The target was the nucleoid-associated protein LBA0378.

Target sequence: MSRRPNFGGMGMGGMNMQQMMKQAKKLQAQMAEEQENITAQEFVGKSADDLVVATFSGDRKLKDIKIDKDTIDPDDPDMLQDLIIDAVNKGLSQIDEATQASLGKYTKGLM

Starting nanobody, numbered sequentially along the chain: QVQLVESGGGLVQPGGSLRLSCAASGFTLSNSNNYWVRQAPGKGPEWLSHMLQGGGTTKYTDSVKGRFTISRDNAKNTLYLQMNSLKPDDTAVYYCVALSYYGPTKYYWGQGTQVTVSS

Predicted complex (target, then binder):
């Protein structure tokens, strides 16, 4: 005699894959929007005494650099080079912090 | 173009194992932070594991720690999730995610692969 399973078991609606993918797409859109907002922001890195000021957009592009005239010495370029490195690294670090703050909302449970 | 493609999902009995793969093209996975995320019915998305840029730091959420292992084969540009001791609660769509710093900082997502754990 037939002991075939009924079709009344777990149906396609019980695992509604379409709904799960829609929820995942909503998360993707939220994260993309947050990153776009960061990309649109300005981040300013300043060397010691504000002698070099580097301005970045959040997509890590250097948009502007201002150099105090008094730091420009043709006989000693190393000081200016150090000030530029300092300003640039500080600006990039602020972008990294913004990205991590945005991501940290989702990844708090990771150990 | 940048693409992440997951594979290896399927139907498995409780206690079973699966290995998910995530093949990347258009960028180098080891230069990004890599994540596995799952979306189960009636739940919010769950961030399961990460492997940070360079491969030195891995972390797991409590629900999968000890059962799941993230790994990456840099020569194949592929991220893996080895899933052992699977439970019905592990049933979900699993996604590979990369946060890339090459060029604009951006998240890339795969299409997802379904894992069903059922007797």
């Amino acid at each position: 005699m037939s002991r075939r399973p009924n079709f009344g078991g777990m149906g396609m609606g019980g695992m509604n894959m379409q709904q799960m993918m829609k929820q995942a797409k909503k998360l993707q859109a939220q994260m993309a929007e947050e990153q776009e907002n960061i990309t649109a922001q300005e981040f300013v890195g300043k060397s010691a005494d504000d002698l070099v000021v580097a301005t970045f957009s959040g997509d890590r592009k250097l948009k502007d650099i201002k150099i105090d005239k008094d730091t420009i010495d043709p006989d000693d370029p190393d000081m200016l080079q150090d000030l530029i490195i300092d300003a640039v690294n500080k600006g990039l670090s602020q972008i990294d912090e913004a990205t991590q703050a945005s991501l940290g909302k989702y990844t708090k449970g990771l150990m | 173009q940048v693409q992440l493609v997951e594979s290896g999902g399927g139907l498995v009995q409780p206690g079973g194992s699966l290995r998910l793969s995530c093949a990347a093209s258009g960028f180098t996975l080891s230069n990004s932070n890599n994540y596995w995320v799952r979306q189960a019915p009636g739940k919010g998305p769950e961030w399961l594991s990460h492997m940070l840029q360079g491969g030195g730091t891995t972390k797991y959420t409590d629900s999968v720690k000890g059962r799941f292992t993230i790994s990456r084969d840099n020569a194949k540009n592929t991220l893996y999730l080895q899933m052992n001791s699977l439970k019905p609660d592990d049933t979900a769509v699993y996604y590979c995610v990369a946060l890339s710093y090459y060029g604009p900082t951006k998240y890339y997502w795969g299409q997802g692969t379904q894992v069903t754990v059922s007797s």

All structures and binding outcomes here were predicted computationally, and none was measured in an experiment.

## Step 1: Position 35

The first change was tyrosine 35 to histidine in the binder's CDR1, where the tyrosine rested against the target's Leu103. It was computed to be unfavorable. No reliable pose emerged, perhaps because a smaller, more polar ring covered the leucine less well.

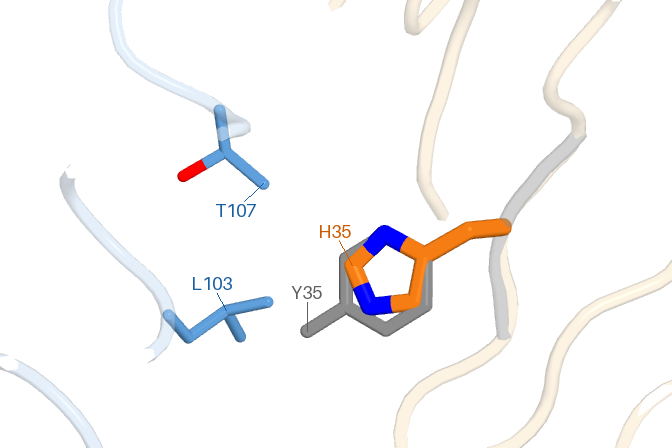
Tyrosine 35 (gray) to histidine (orange), with the target's Leu103 and Thr107 in blue. Each close-up shows one of several predicted models, with close polar atoms joined by dashes; the text follows the consensus of the predictions, so the two can differ.

## Step 2: Position 107

In CDR3, tyrosine 107 to valine replaced a ring that lay against the target's Met31 and Leu103. The computed result was strongly unfavorable, and the binder could not be placed with confidence. Valine was probably too short to span both hydrophobic side chains.

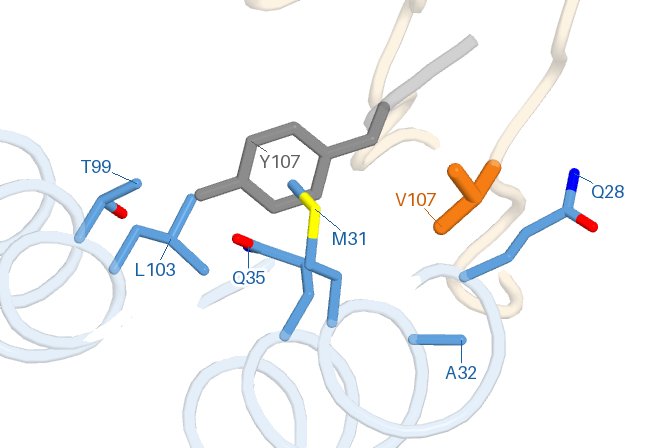
Tyrosine 107 to valine, near the target's Met31, Gln35 and Leu103.

## Step 3: Position 59

The binder's Lys59, in CDR2, touched Leu110 and Met111 at the target's tail. Changing lysine 59 to leucine was computed to be roughly neutral, so the starting sequence remained the working design.

The leucine only grazed the target's Gln100 and Leu110, and the pose shifted. Among other exchanges, binder Gln53 gained a hydrogen bond to target Arg60, while binder Trp47 lost target Tyr106. Gains and losses may have cancelled.

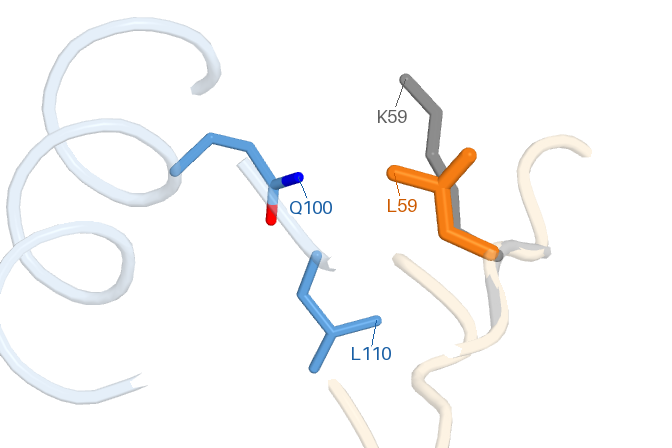
Lysine 59 to leucine, with the target's Gln100 and Leu110.

## Step 4: Positions 35, 101, 105 and 107

This step combined tyrosine 35 to lysine, tyrosine 101 to arginine, threonine 105 to valine and tyrosine 107 to histidine. In that order, the old residues touched the target's Leu103, hydrogen-bonded to Gln100, leaned on Gln35, and covered Met31 and Leu103.

The set was computed to be highly unfavorable, with no dependable pose. Losing both tyrosines around target Leu103 was a plausible cause, although no single change could be blamed.

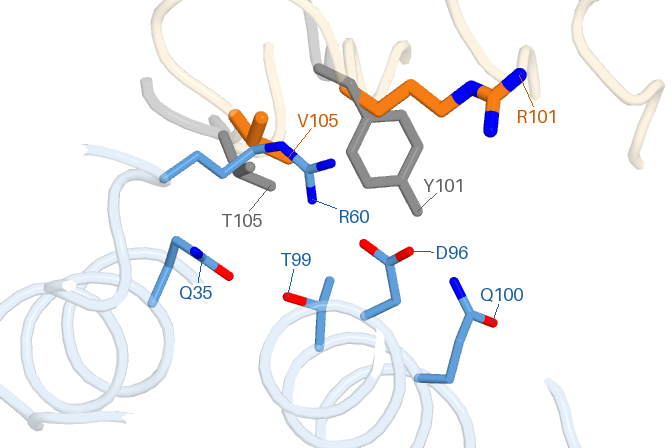
Threonine 105 to valine and tyrosine 101 to arginine, near the target's Gln35, Arg60 and Gln100.

## Step 5: The same four positions

Next came tyrosine 35 to aspartate, tyrosine 101 to glutamate, threonine 105 to isoleucine and tyrosine 107 to phenylalanine, replacing the same partners of the target's Leu103, Gln100, Gln35 and Met31. Together they were computed to be very unfavorable, leaving the pose uncertain. Phenylalanine preserved a ring, but that may not have offset placing a charge beside a hydrophobic surface.

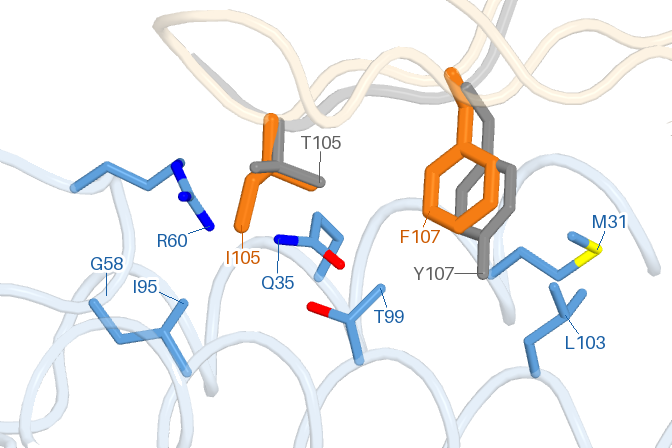
Tyrosine 107 to phenylalanine and threonine 105 to isoleucine, near the target's Met31, Gln35 and Leu103.

## Step 6: Position 103

Glycine 103 to methionine altered a binder CDR3 residue that only brushed the target's Asp59. This was computed to be favorable and entered the working design. The methionine lay against target Arg60, and its flexible, nonpolar chain probably suited the hydrocarbon stem of the arginine.

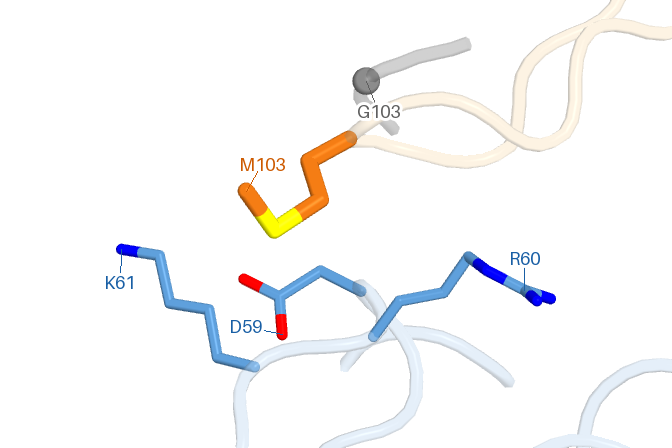
Glycine 103 to methionine, beside the target's Asp59, Arg60 and Lys61.

## Step 7: Position 59

Lysine 59 to tyrosine replaced a side chain then touching the target's Leu110. The prediction was strongly unfavorable, with no trustworthy pose. Since leucine had been tolerated, the bulky, rigid ring seemed a likelier problem than the lost charge.

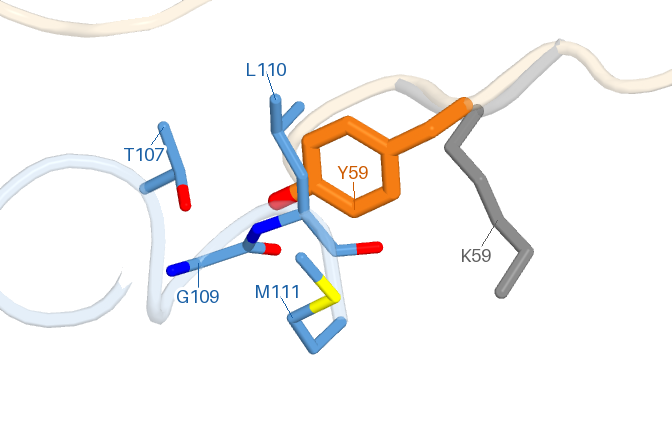
Lysine 59 to tyrosine, near the target's Leu110 and Met111.

## Step 8: Position 102

The binder's Tyr102, in CDR3, had no lasting contact with the target. Changing tyrosine 102 to aspartate was computed to be very unfavorable, and the complex became uncertain. The contacts did not explain this result.

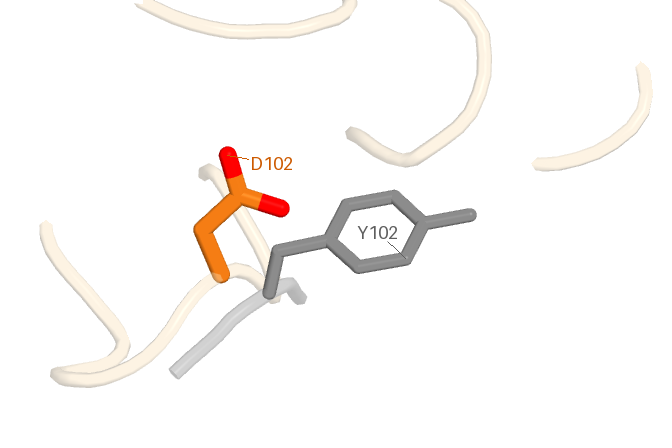
Tyrosine 102 to aspartate, with no target residue close enough to show.

## Step 9: Position 35

Tyrosine 35 to arginine exchanged the ring on the target's Leu103 for a long, positive side chain. Its computed effect was highly unfavorable. No clear pose remained, suggesting that length could not substitute for an uncharged aromatic face.

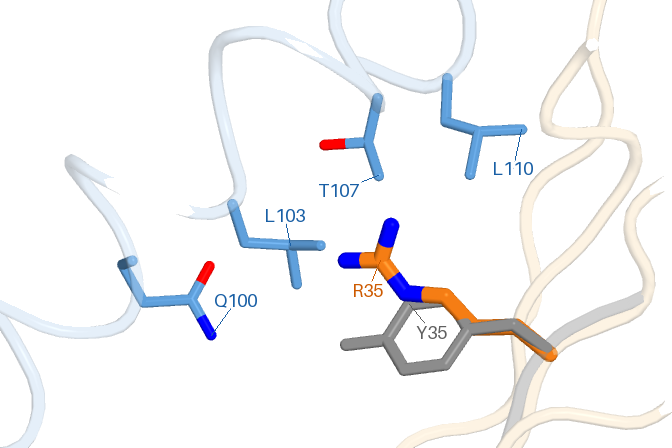
Tyrosine 35 to arginine, near the target's Leu103, Thr107 and Leu110.

## Step 10: Position 57

Threonine 57 to serine removed a methyl group from a CDR2 residue without a persistent target partner. The change was computed to make little difference and was not kept. Serine found no steady partner either, so the methyl probably mattered little.

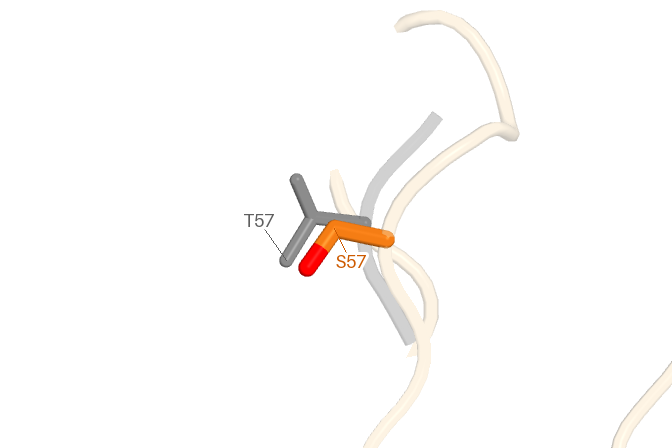
Threonine 57 to serine, with no target residue in drawing range.

## Step 11: Position 99

In CDR3, leucine 99 to histidine replaced a side chain that sat against the target's Thr99. This was computed to be strongly unfavorable and gave no reliable placement. A flat, polar ring may have fitted poorly into space suited to a branched hydrocarbon.

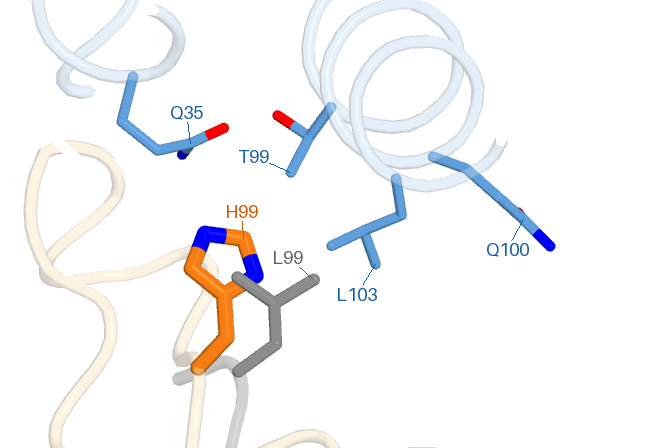
Leucine 99 to histidine, near the target's Gln35, Thr99 and Leu103.

## Step 12: Position 35

Tyrosine 35 to aspartate was now tried alone, at the contact with target Leu103. The computed outcome was very unfavorable, and the pose was unresolved. A short carboxylate would offer little nonpolar surface and be costly to shield from water.

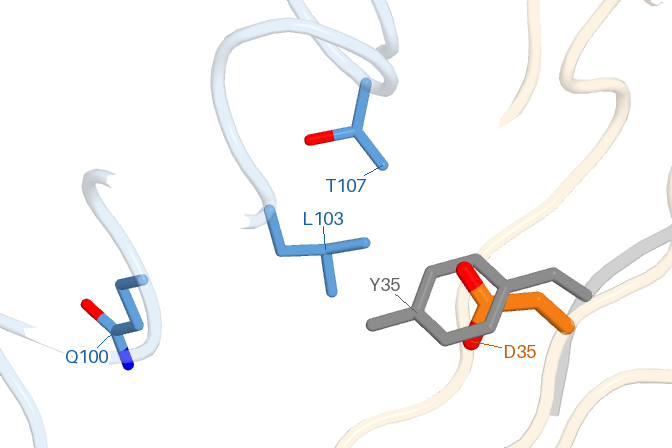
Tyrosine 35 to aspartate, near the target's Gln100, Leu103 and Thr107.

## Step 13: Position 99

Leucine 99 to proline revisited the contact with the target's Thr99. It was computed to be highly unfavorable, with no convincing pose. Like histidine, proline lacked leucine's shape, and it may also have distorted the backbone at the base of CDR3.

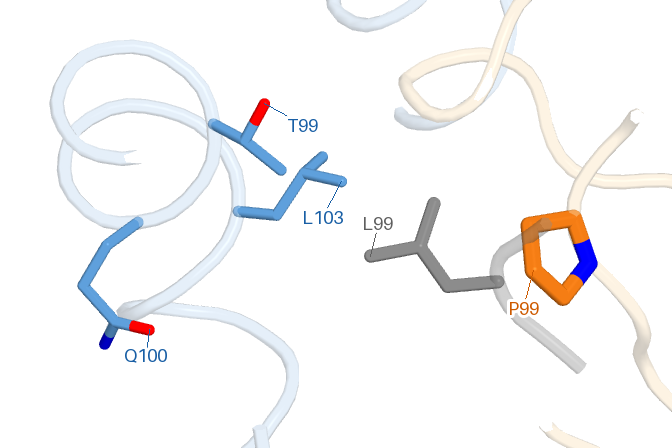
Leucine 99 to proline, near the target's Thr99, Gln100 and Leu103.

## Step 14: Positions 52, 54, 55 and 102

Leucine 52 to aspartate, glycine 54 to aspartate and glycine 55 to aspartate, all in CDR2, accompanied tyrosine 102 to aspartate. None of the old residues touched the target consistently. The combination was computed to be favorable, and all four changes joined the working design.

The aspartates made no steady contacts either. Elsewhere, binder Tyr35 reached target Thr107, and binder Lys65 hydrogen-bonded to the backbone of target Met111. The binder's His50 and Leu99 released the target's Leu110 and Thr99, respectively.

The benefit may have come from loop shape or overall charge, but no one change earned the credit. Aspartate 102 alone had been very unfavorable, so its context evidently mattered.

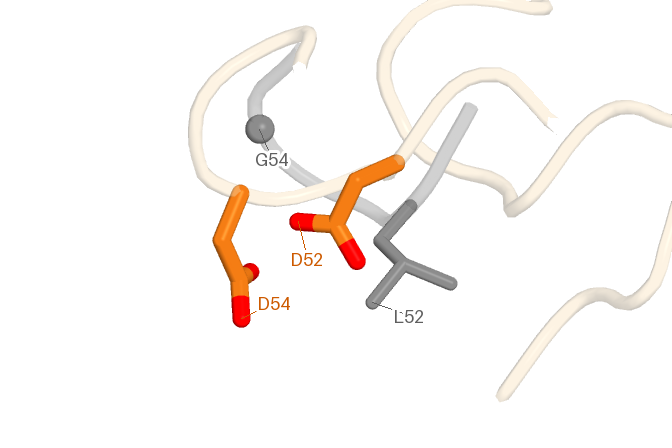
Leucine 52 to aspartate and glycine 54 to aspartate, with no target residue near enough to draw.

## Step 15: Positions 35, 101, 105 and 107

The changes were tyrosine 35 to methionine, tyrosine 101 to aspartate, threonine 105 to asparagine and tyrosine 107 to leucine. On the target, the first old residue touched Leu103 and Thr107, the second Thr99, the third Gln35, and the fourth Met31 and Leu103.

This group was computed to be strongly unfavorable and yielded no secure pose. Nonpolar chains may have been poor substitutes for the rings at 35 and 107, though the two polar changes could equally have contributed.

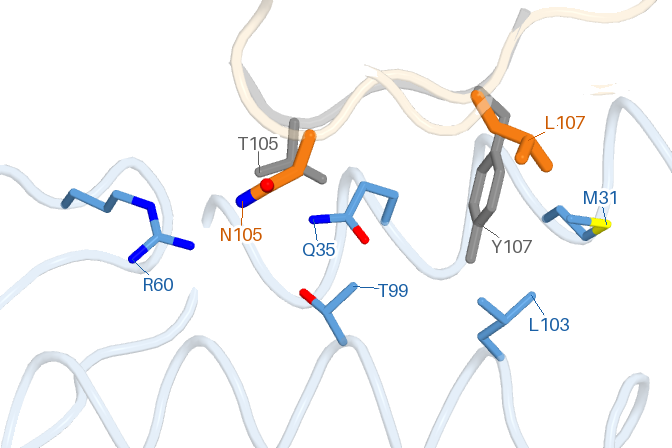
Tyrosine 107 to leucine and threonine 105 to asparagine, near the target's Met31, Gln35 and Leu103.

## Step 16: Position 100

Serine 100 to tyrosine enlarged a CDR3 residue that had no regular target contact. Computed to be favorable, it was carried into the working design.

The tyrosine had no steady partner itself, but its neighbors gained some. Binder Leu99 regained target Thr99, and binder Tyr101 settled against target Arg60 and Asp96. The new ring may therefore have helped by positioning the loop.

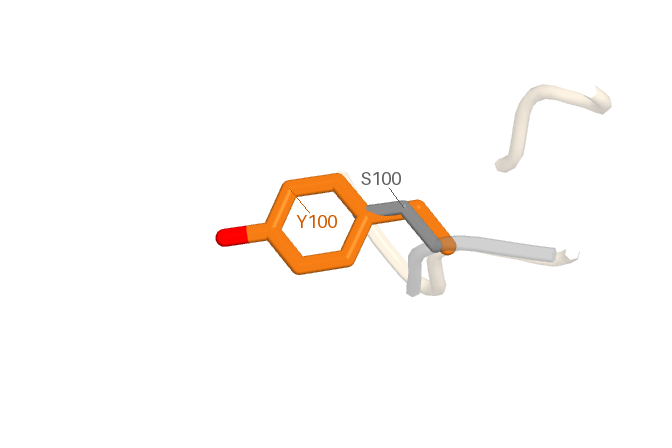
Serine 100 to tyrosine, with no target residue close enough to appear.

## Step 17: Position 101

The binder's Tyr101 now touched the target's Arg60, Asp96 and Thr99 and hydrogen-bonded to its Gln100. Changing tyrosine 101 to isoleucine was computed to be about neutral, and the tyrosine stayed.

Isoleucine kept only the Arg60 contact, while the binder's Asp102 backbone and Thr105 lost their hydrogen bonds to that arginine. The contacts did not explain why these losses cost so little.

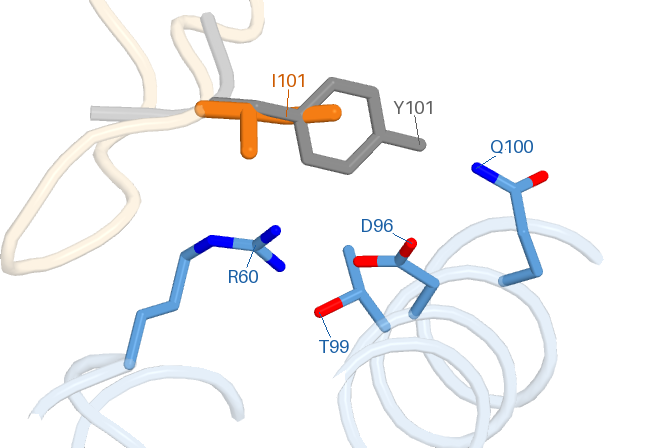
Tyrosine 101 to isoleucine, with the target's Arg60, Asp96, Thr99 and Gln100.

## Step 18: Position 105

Threonine 105 to phenylalanine replaced a CDR3 residue that leaned on target Gln35 and hydrogen-bonded to target Arg60. The computed effect was very unfavorable, with no well-defined pose. The ring probably crowded this polar site, and it offered no hydroxyl for hydrogen bonding.

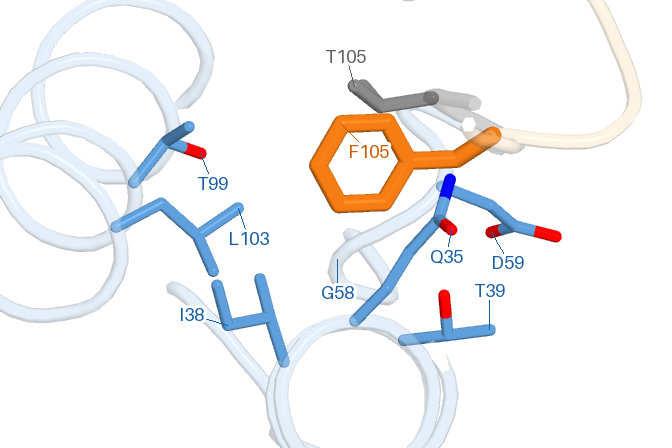
Threonine 105 to phenylalanine, near the target's Gln35, Thr39 and Asp59.

## Step 19: Positions 35, 59, 99 and 102

This step joined tyrosine 35 to arginine, lysine 59 to asparagine, leucine 99 to alanine and aspartate 102 to serine. The old residues respectively met the target at Leu103 and Thr107, at Leu110 and Met111, at Thr99, and through a backbone hydrogen bond to Arg60.

The combination was computed to be highly unfavorable and could not be placed reliably. Arginine 35 had been damaging alone and may have sufficed here, although the others could have added to the loss.

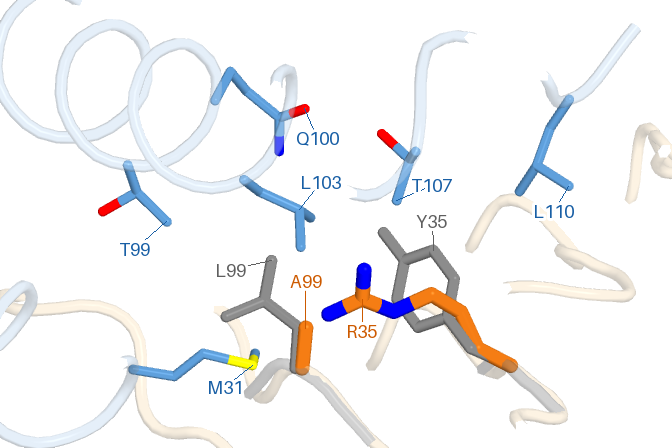
Tyrosine 35 to arginine and leucine 99 to alanine, near the target's Thr99, Leu103 and Thr107.

## The resulting design

The best design carried leucine 52, glycine 54, glycine 55 and tyrosine 102 each to aspartate, serine 100 to tyrosine, and glycine 103 to methionine. It was computed to be far more favorable than the start, with a confidently predicted interface.

Final sequence: QVQLVESGGGLVQPGGSLRLSCAASGFTLSNSNNYWVRQAPGKGPEWLSHMDQDDGTTKYTDSVKGRFTISRDNAKNTLYLQMNSLKPDDTAVYYCVALYYDMPTKYYWGQGTQVTVSS

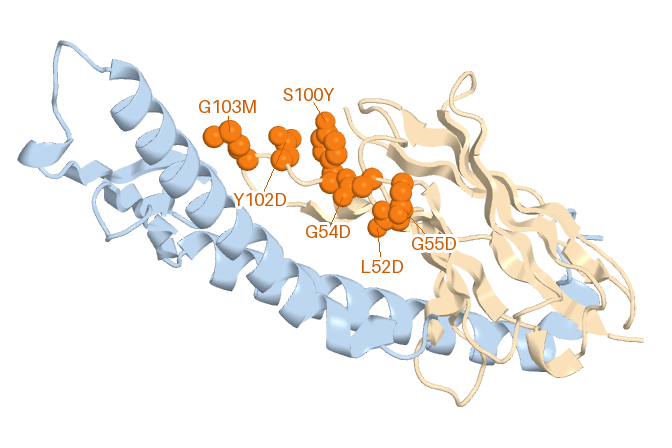
The final complex, with the target pale blue, the binder pale orange and the changed side chains as orange spheres.

## What the predictions favored

Much of the modelled interface lay on the target's hydrophobic helical surfaces. The binder's framework, notably Trp47 and Trp109, covered target Leu27 and Met31, though it was never varied. The predictions favored keeping the binder's aromatic Tyr35 and Tyr107 around target Leu103, a nonpolar leucine at 99, a small, polar threonine at 105, and lysine or leucine at 59.

Near target Arg60, they favored methionine over glycine at binder position 103, while position 101 accepted tyrosine or isoleucine. Binder Tyr100 and the four aspartates, taken as a group, appeared to help indirectly.

The changes to avoid, on these predictions, were histidine or a charge at 35, valine at 107, histidine or proline at 99, bulky rings at 59 or 105, and aspartate at 102 on its own.